# Minibinder variants against a phospholipase/carboxylesterase/thioesterase domain-containing protein

Target sequence: MRIDDDAVLWSASPADRAGRPLLVLLHGYNSHEGDLFGLSPYLPLQPAIASLRAPIPTGYGHAWFPLPEQLDDELSTEDAEAATTAVIEWLDRVAPDAASVGLLGFSQGGAMAIELLRRAPERFAFAVSLAGFSLPGERAGDERMSELAPPVFWGRGTADEVIPAEAVRHTQAWLPRHAEVDQRVYEGLGHSVSERELADVTAFLAARYAA

Starting binder sequence: MSWREVDAIEVNGKRVSLEQSLEDPDIYRVRLDEDGKTAYLIFSLKLGRAIKKKEKRKEVTEAFYEFYKRLTA

Backbone model:
Amino acid sequence: MRIDDDAVLWSASPADRAGRPLLVLLHGYNSHEGDLFGLSPYLPLQPAIASLRAPIPTGYGHAWFPLPEQLDDELSTEDAEAATTAVIEWLDRVAPDAASVGLLGFSQGGAMAIELLRRAPERFAFAVSLAGFSLPGERAGDERMSELAPPVFWGRGTADEVIPAEAVRHTQAWLPRHAEVDQRVYEGLGHSVSERELADVTAFLAARYAA
Amino acid sequence: MSWREVDAIEVNGKRVSLEQSLEDPDIYRVRLDEDGKTAYLIFSLKLGRAIKKKEKRKEVTEAFYEFYKRLTA
Repeated sequence: MRIDDDAVLWSASPADRAGRPLLVLLHGYNSHEGDLFGLSPYLPLQPAIASLRAPIPTGYGHAWFPLPEQLDDELSTEDAEAATTAVIEWLDRVAPDAASVGLLGFSQGGAMAIELLRRAPERFAFAVSLAGFSLPGERAGDERMSELAPPVFWGRGTADEVIPAEAVRHTQAWLPRHAEVDQRVYEGLGHSVSERELADVTAFLAARYAA
Repeated sequence: MSWREVDAIEVNGKRVSLEQSLEDPDIYRVRLDEDGKTAYLIFSLKLGRAIKKKEKRKEVTEAFYEFYKRLTA
């Protein structure tokens, strides 16, 4: 399982991104690298932005891991580990000199952002998890993540019918124990990103790059 | 709002234009016309980010980053 270097959409050329902070975008299930990239002009421009294509082909797009039927179904620990390994190996190949690495993901990509923090809590400065969730089970990196308490923006809509209520409850209990969480709940929002949420995300990111 | 073209580039074989507002010289539009459809992104040079868009096209987003680089070089 490997990130396709040629599929990555970049906000900057290799020369222009060297030594800058990097913001990695992680799309949702059955989507593609262009989805969140289209929102990137609304975000702060201090980082170079890289929008990755998830490695597993689906019928109309790509995925990070297969969909579990229930939260406690074994989402293969192996699948989550394989997906996070692919991203970390990609970082080592293409951005070993980034000043910092931040994560922004939607839906399954929001879960990937949290899994990456759990896998390698010293590698990532923060995460934005949009309609995302934490996966059950323990990870070797969870204790270290809790010690570092990275900033995490977690946004969700009250009308979201895609993310199960059990996943929301798990994330509400788990995430504050491991991160400095900025939770936003958007009344009436479905499984999407509103203009209001995008503005809140932009403010969160601006604070990360100001410090 | 009235626009004048001030730059253009090619992205994936498509011509993408940069236009500047005649009413507000801080406001720019990145525009792609293809098959009778218009995709665009409007940004403020002072703010350094997009403020409005129509249709999500990767060519428009890529052109935005190149034009912004040219305007701020």

All structures and changes in binding described here come from prediction, not from measurement.

## Strand 5 and helix 1

Trial 1 combines K53I in binder strand 5 with F64Y in helix 1, and computed binding goes up sharply. I53 gives up the lysine's hydrogen bond to the backbone of target G38, keeps its packing and main-chain hydrogen bond with target Y42, and adds contact with target P41. Y64 stays against that proline but leaves target L45, which binder Y65 now touches, while binder K56 reaches target L39. A nonpolar side chain plausibly suits the proline and tyrosine rings better than lysine does, although neither mutation is tested alone. Both enter the baseline, the best design so far.

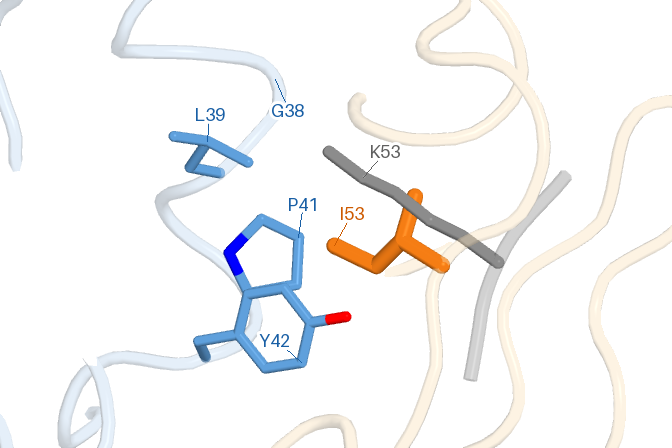
K53I beside target G38, L39, P41 and Y42, with the old side chain in gray, the new one in orange and target residues in blue. Throughout, dashed lines are the polar contacts of just the one model drawn; the discussion ignores those that don't recur across predictions.

Trial 2 makes T61I and K69D in helix 1, a pair expected to reduce affinity greatly. I61 retains contact with target F37 and P41 and extends to G38. D69 replaces a salt bridge to target D16 with two neighboring negative charges, and binder K56 loses its hydrogen bond to the backbone of target D35. Crowding, repulsion or both could be responsible.

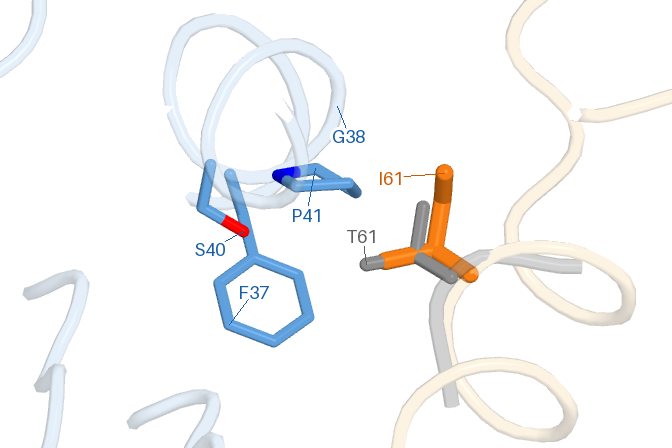
T61I with target F37, G38, S40 and P41.

In trial 3, K69E alone leaves computed binding about the same, and the baseline keeps K69. This mutation also trades the salt bridge to target D16 for a pair of like charges, so the bridge appears to contribute little. That casts suspicion on T61I in trial 2, although aspartate and glutamate need not behave alike.

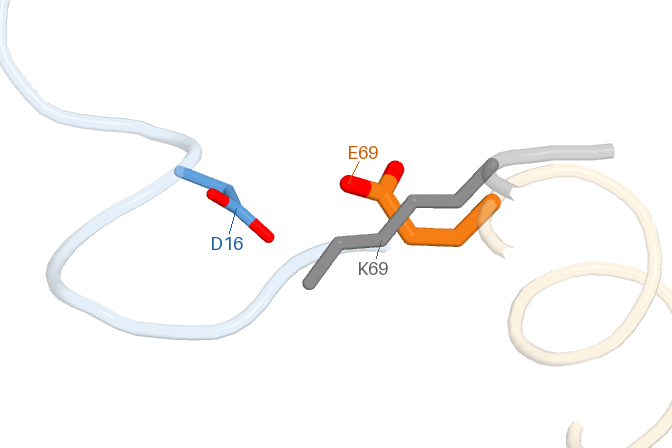
K69E with target D16.

## Strand 5 against target P41 and Y42

Trial 4 introduces A50R in strand 5, and computed binding drops steeply. In the baseline, A50 lies against target P41 and Y42 and forms a main-chain hydrogen bond with the proline's backbone. The variant cannot be placed reliably on the target, so its contacts are unknown. Where two backbones approach so closely, there is probably too little room for arginine.

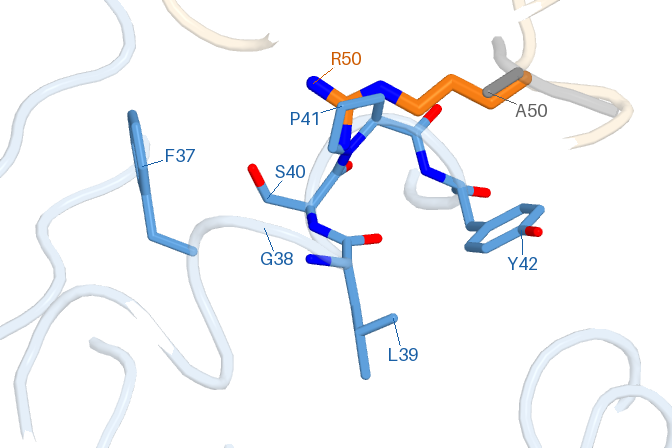
A50R, overlaid on the earlier design's pose, with target residues F37 through Y42.

Trial 5 tests I53M, which is expected to hurt. Methionine preserves the interactions with target P41 and Y42 and also reaches target L39, while binder Y64 gains contact with target L45. These additions do not explain the decline; one possibility is that the flexible methionine is costlier to hold in place than isoleucine.

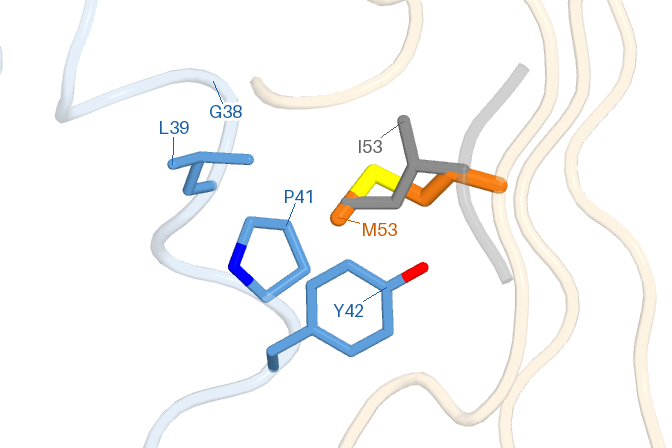
I53M with target G38, L39, P41 and Y42.

With A50W and K52I together in trial 6, computed binding goes far down. Baseline K52 only grazes target Y42, whereas A50 sits snugly against target P41 and Y42. No dependable model of the complex emerges. A clash from the bulky tryptophan would agree with trial 4, but a contribution from K52I cannot be excluded.

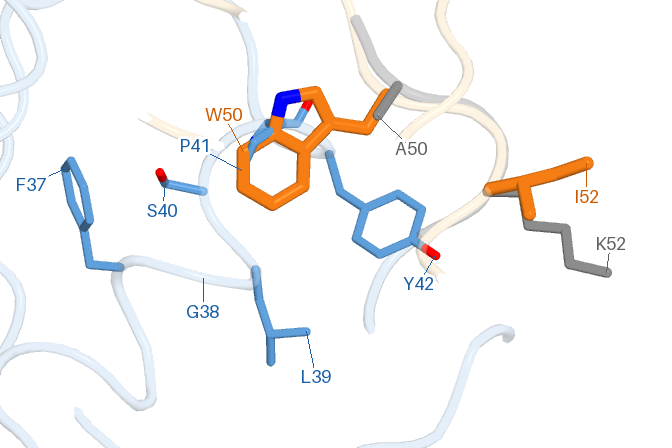
A50W and K52I, overlaid on the earlier design's pose, with target residues F37 through Y42.

## The target surface from D35 to Q46

Trial 7 pairs G48T in strand 5 with T61Y in helix 1 and is expected to hurt considerably. Where glycine only brushes target L43 and L45, T48 forms a main-chain hydrogen bond with target L45 and a further hydrogen bond with target Q46. Y61 leaves target F37 and bonds to the backbone of target G38. Meanwhile, binder K56 loses its salt bridge and hydrogen bond to target D35 and its contact with target L39. The larger side chains may shift the binder, gaining contacts at one edge at the other's expense.

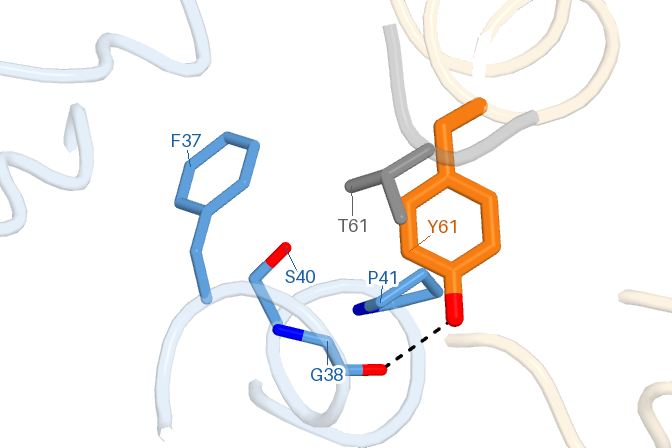
T61Y with target F37, G38, S40 and P41.

Trial 8 makes L41Y in strand 4 and G48M in strand 5, and computed binding falls a long way. Binder Y41 touches target P41, as the leucine does. M48 rests on target L45 and Q46 and forms a main-chain hydrogen bond with the former, while binder K56 again separates from target D35 and L39. Both variants that replace G48 show this trade, though each carries a second mutation.

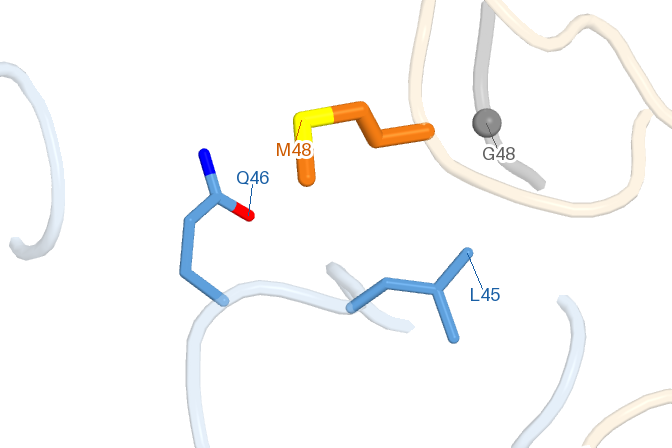
G48M with target L45 and Q46.

In trial 9, the adjacent strand 5 mutations R49I and A50L are expected to reduce affinity severely. Baseline R49 lies along target Y42 and T202, next to A50 on target P41 and Y42. The variant's position on the target is uncertain, so the loss of arginine's reach and the added bulk of leucine both remain possible causes.

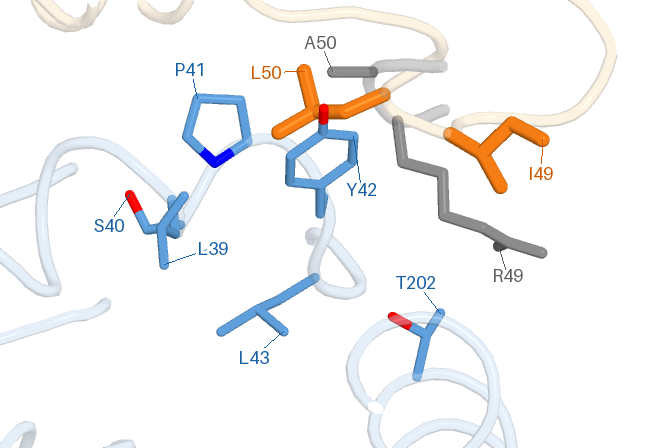
R49I and A50L, overlaid on the earlier design's pose, with target L39 through L43 and T202.

Trial 10 places K56L in the loop between strand 5 and helix 1; computed binding goes down substantially. Leucine still touches target G38 and L39, but it forms neither the salt bridge nor the hydrogen bond with target D35. Because the packing survives, this single mutation suggests that the lysine's charged tip is what matters.

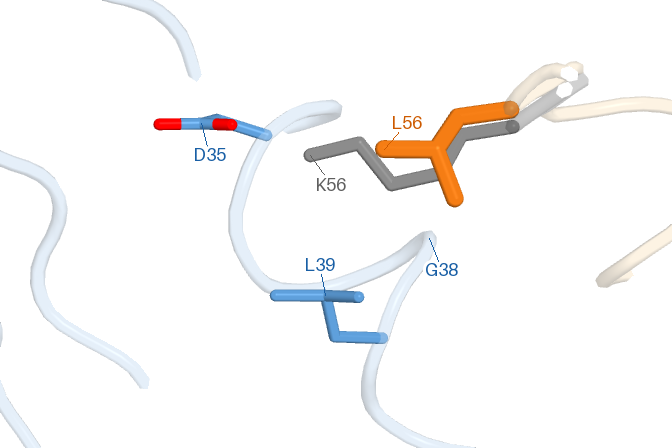
K56L with target D35, G38 and L39.

Trial 11 shortens a strand 5 side chain with I53V, which is expected to reduce affinity. Valine keeps the packing and main-chain hydrogen bond with target Y42 but no longer reaches target P41. Taken with I53M, this suggests that isoleucine offers a useful balance of length and rigidity.

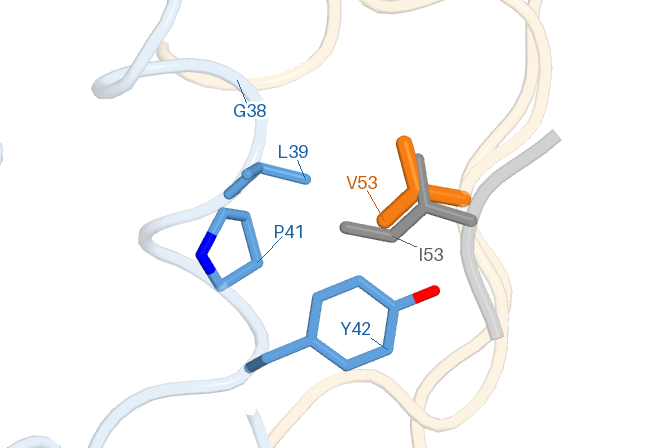
I53V with target G38, L39, P41 and Y42.

Y64V in helix 1, tested in trial 12, brings a large fall in computed binding. Valine touches target L45 as well as P41, and binder G48 gains a main-chain hydrogen bond with target L45. However, binder K56 loses both polar interactions with target D35, and binder E66 approaches the like charge of target D16. The aromatic ring may help set how the binder sits on the target.

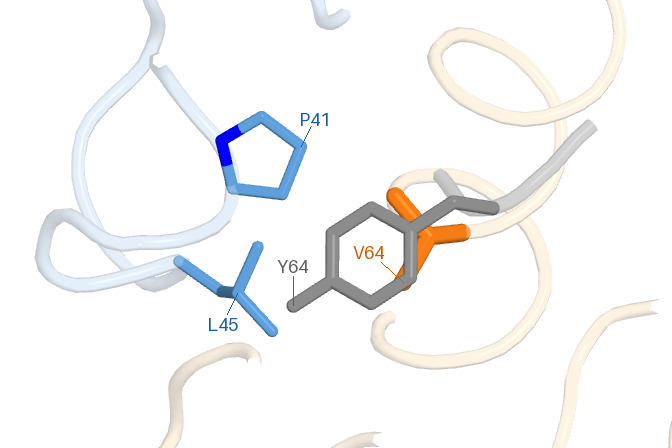
Y64V with target P41 and L45.

## The binder loop and its flanking strand and helix

Trial 13 combines K56E in the loop with E62D in helix 1, and the pair is expected to hurt badly. E56 keeps only the contact with target G38, losing those with target D35 and L39, and the shorter D62 scarcely reaches target F37. An acid cannot replace lysine in the salt bridge, which fits trial 10, although E62D may add to the loss.

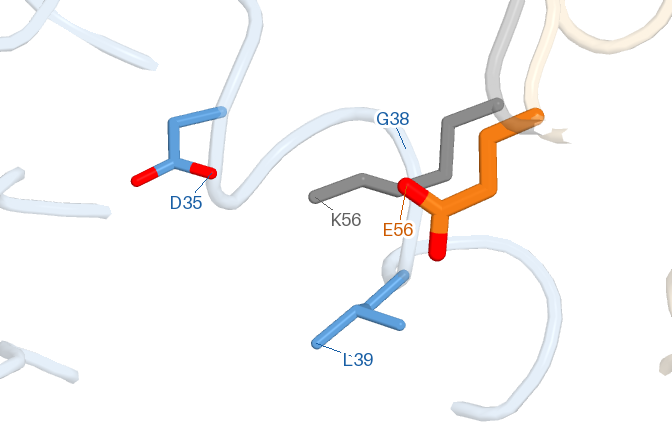
K56E with target D35, G38 and L39.

Trial 14 makes E62Q alone, and computed binding goes up. Glutamate and glutamine both lie against target F37, so the contacts offer no explanation. A neutral side chain of the same length may be easier to accommodate beside a nonpolar ring on an acidic target. Q62 joins the baseline.

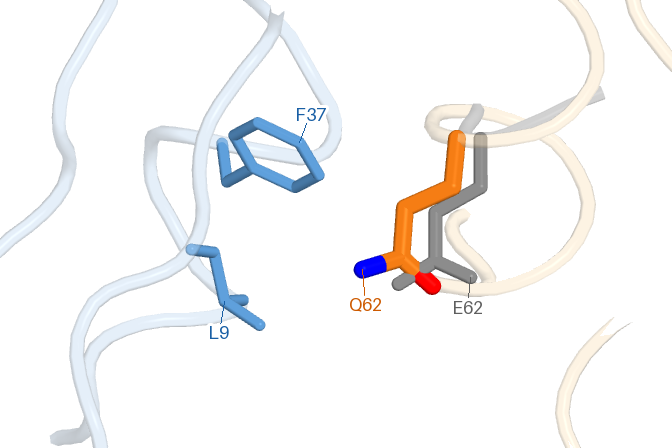
E62Q with target L9 and F37.

In trial 15, R49A and Q62M together are expected to reduce affinity strongly. Alanine removes the long side chain that spans target Y42 and T202, and methionine replaces the amide beside target F37. The complex cannot be modelled with confidence. The same is true of the other R49 replacement, in trial 9, but neither trial isolates the arginine.

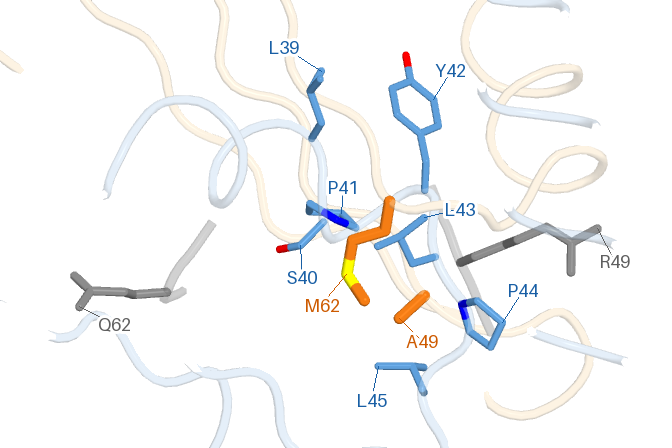
R49A and Q62M, overlaid on the earlier design's pose, with target residues L39 through L45.

Trial 16 takes two hydroxyl groups from helix 1 through T61V and Y65F, and computed binding goes down. V61 keeps the contacts with target F37 and P41. F65 still rests on target S11, F37 and L45 but loses the tyrosine's hydrogen bonds to the side chain and backbone of target S40. Binder E66 also moves near target D16. The missing hydrogen bonds are a plausible cause, though T61V may share the responsibility.

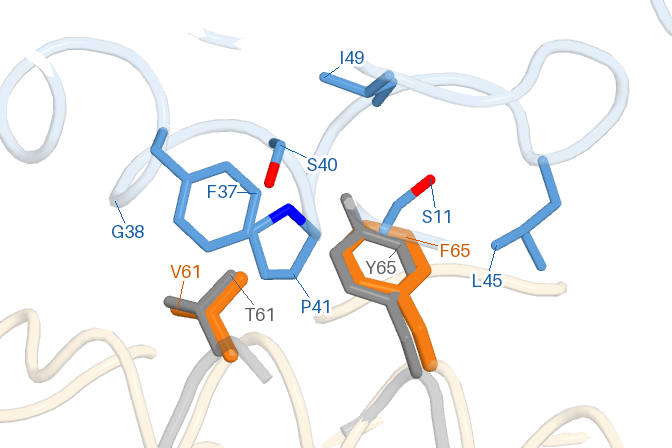
Y65F and T61V with target S11, F37, S40, P41 and L45.

Trial 17 introduces R57N in the loop and K58V in helix 1, which together are expected to enhance affinity. R57 has no stable partner on the target, and N57 only skims target G38. V58 touches target L9 as the lysine does, perhaps offering a better nonpolar match. Binder K56 loses its hydrogen bond to the backbone of target D35 but keeps the salt bridge, suggesting that the bridge matters more. Both mutations enter the baseline.

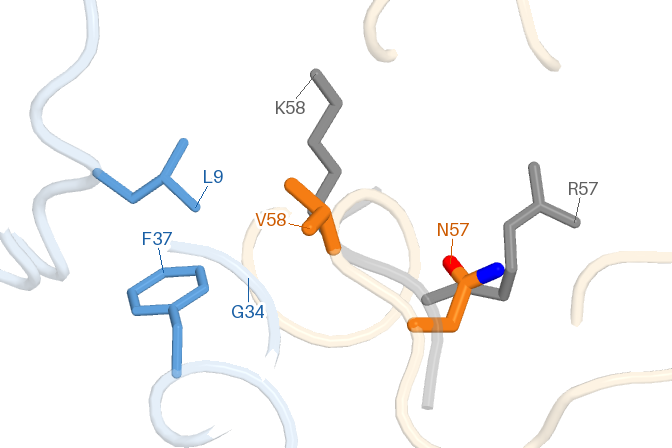
K58V and R57N with target L9, G34 and F37.

With A50L and I51L in strand 5, trial 18 lowers computed binding. L50 still lies on target P41 and Y42 but lacks alanine's main-chain hydrogen bond, and L51 loses a glancing contact with target Y42. That tyrosine also loses its packing with binder R49 and its hydrogen bond with the binder I53 backbone. Extra bulk at position 50 probably pushes the strand away, consistent with the other replacements there.

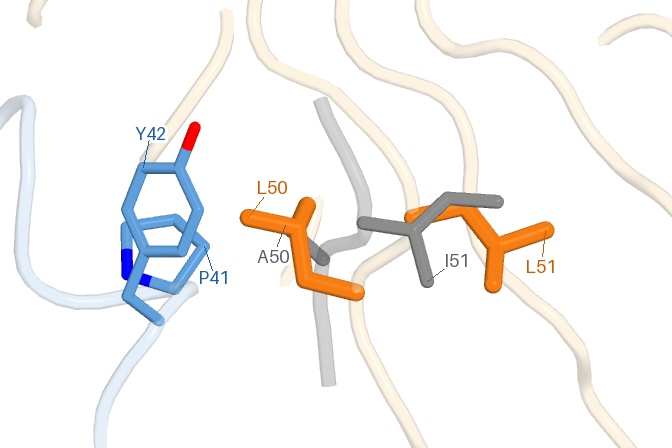
A50L and I51L with target P41 and Y42.

## The interface as a whole

The best design is that of trial 17, which carries K53I, R57N, K58V, E62Q and F64Y. Its computed binding is far above that of the starting design, and its interface is predicted with confidence.

Final binder sequence: MSWREVDAIEVNGKRVSLEQSLEDPDIYRVRLDEDGKTAYLIFSLKLGRAIKIKEKNVEVTQAYYEFYKRLTA

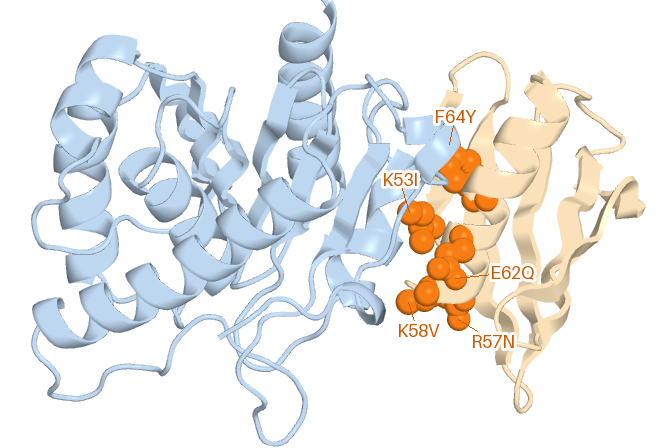
The final complex, with the target in pale blue, the binder in pale orange and side chains that differ from the start as orange spheres.

The predictions favor a binder that holds strand 5 close against target P41 and Y42. This calls for a small residue at binder position 50, where alanine allows the backbones to hydrogen-bond, and for isoleucine over methionine or valine at 53. In the loop, they favor lysine at 56 for its salt bridge to target D35. Evidence from paired mutations also supports keeping binder G48 and R49.

Along helix 1, the predictions favor neutral glutamine at 62 beside target F37 and an aromatic ring at 64 against target P41. Less directly, they support threonine at 61, a tyrosine at 65 that bonds to target S40, and valine at 58 beside target L9 together with asparagine at 57. The charge at binder position 69 appears to matter little. The changes to avoid are added bulk at 50, loss of the positive charge at 56, and mutations that gain contacts near target L45 while drawing binder K56 away from target D35.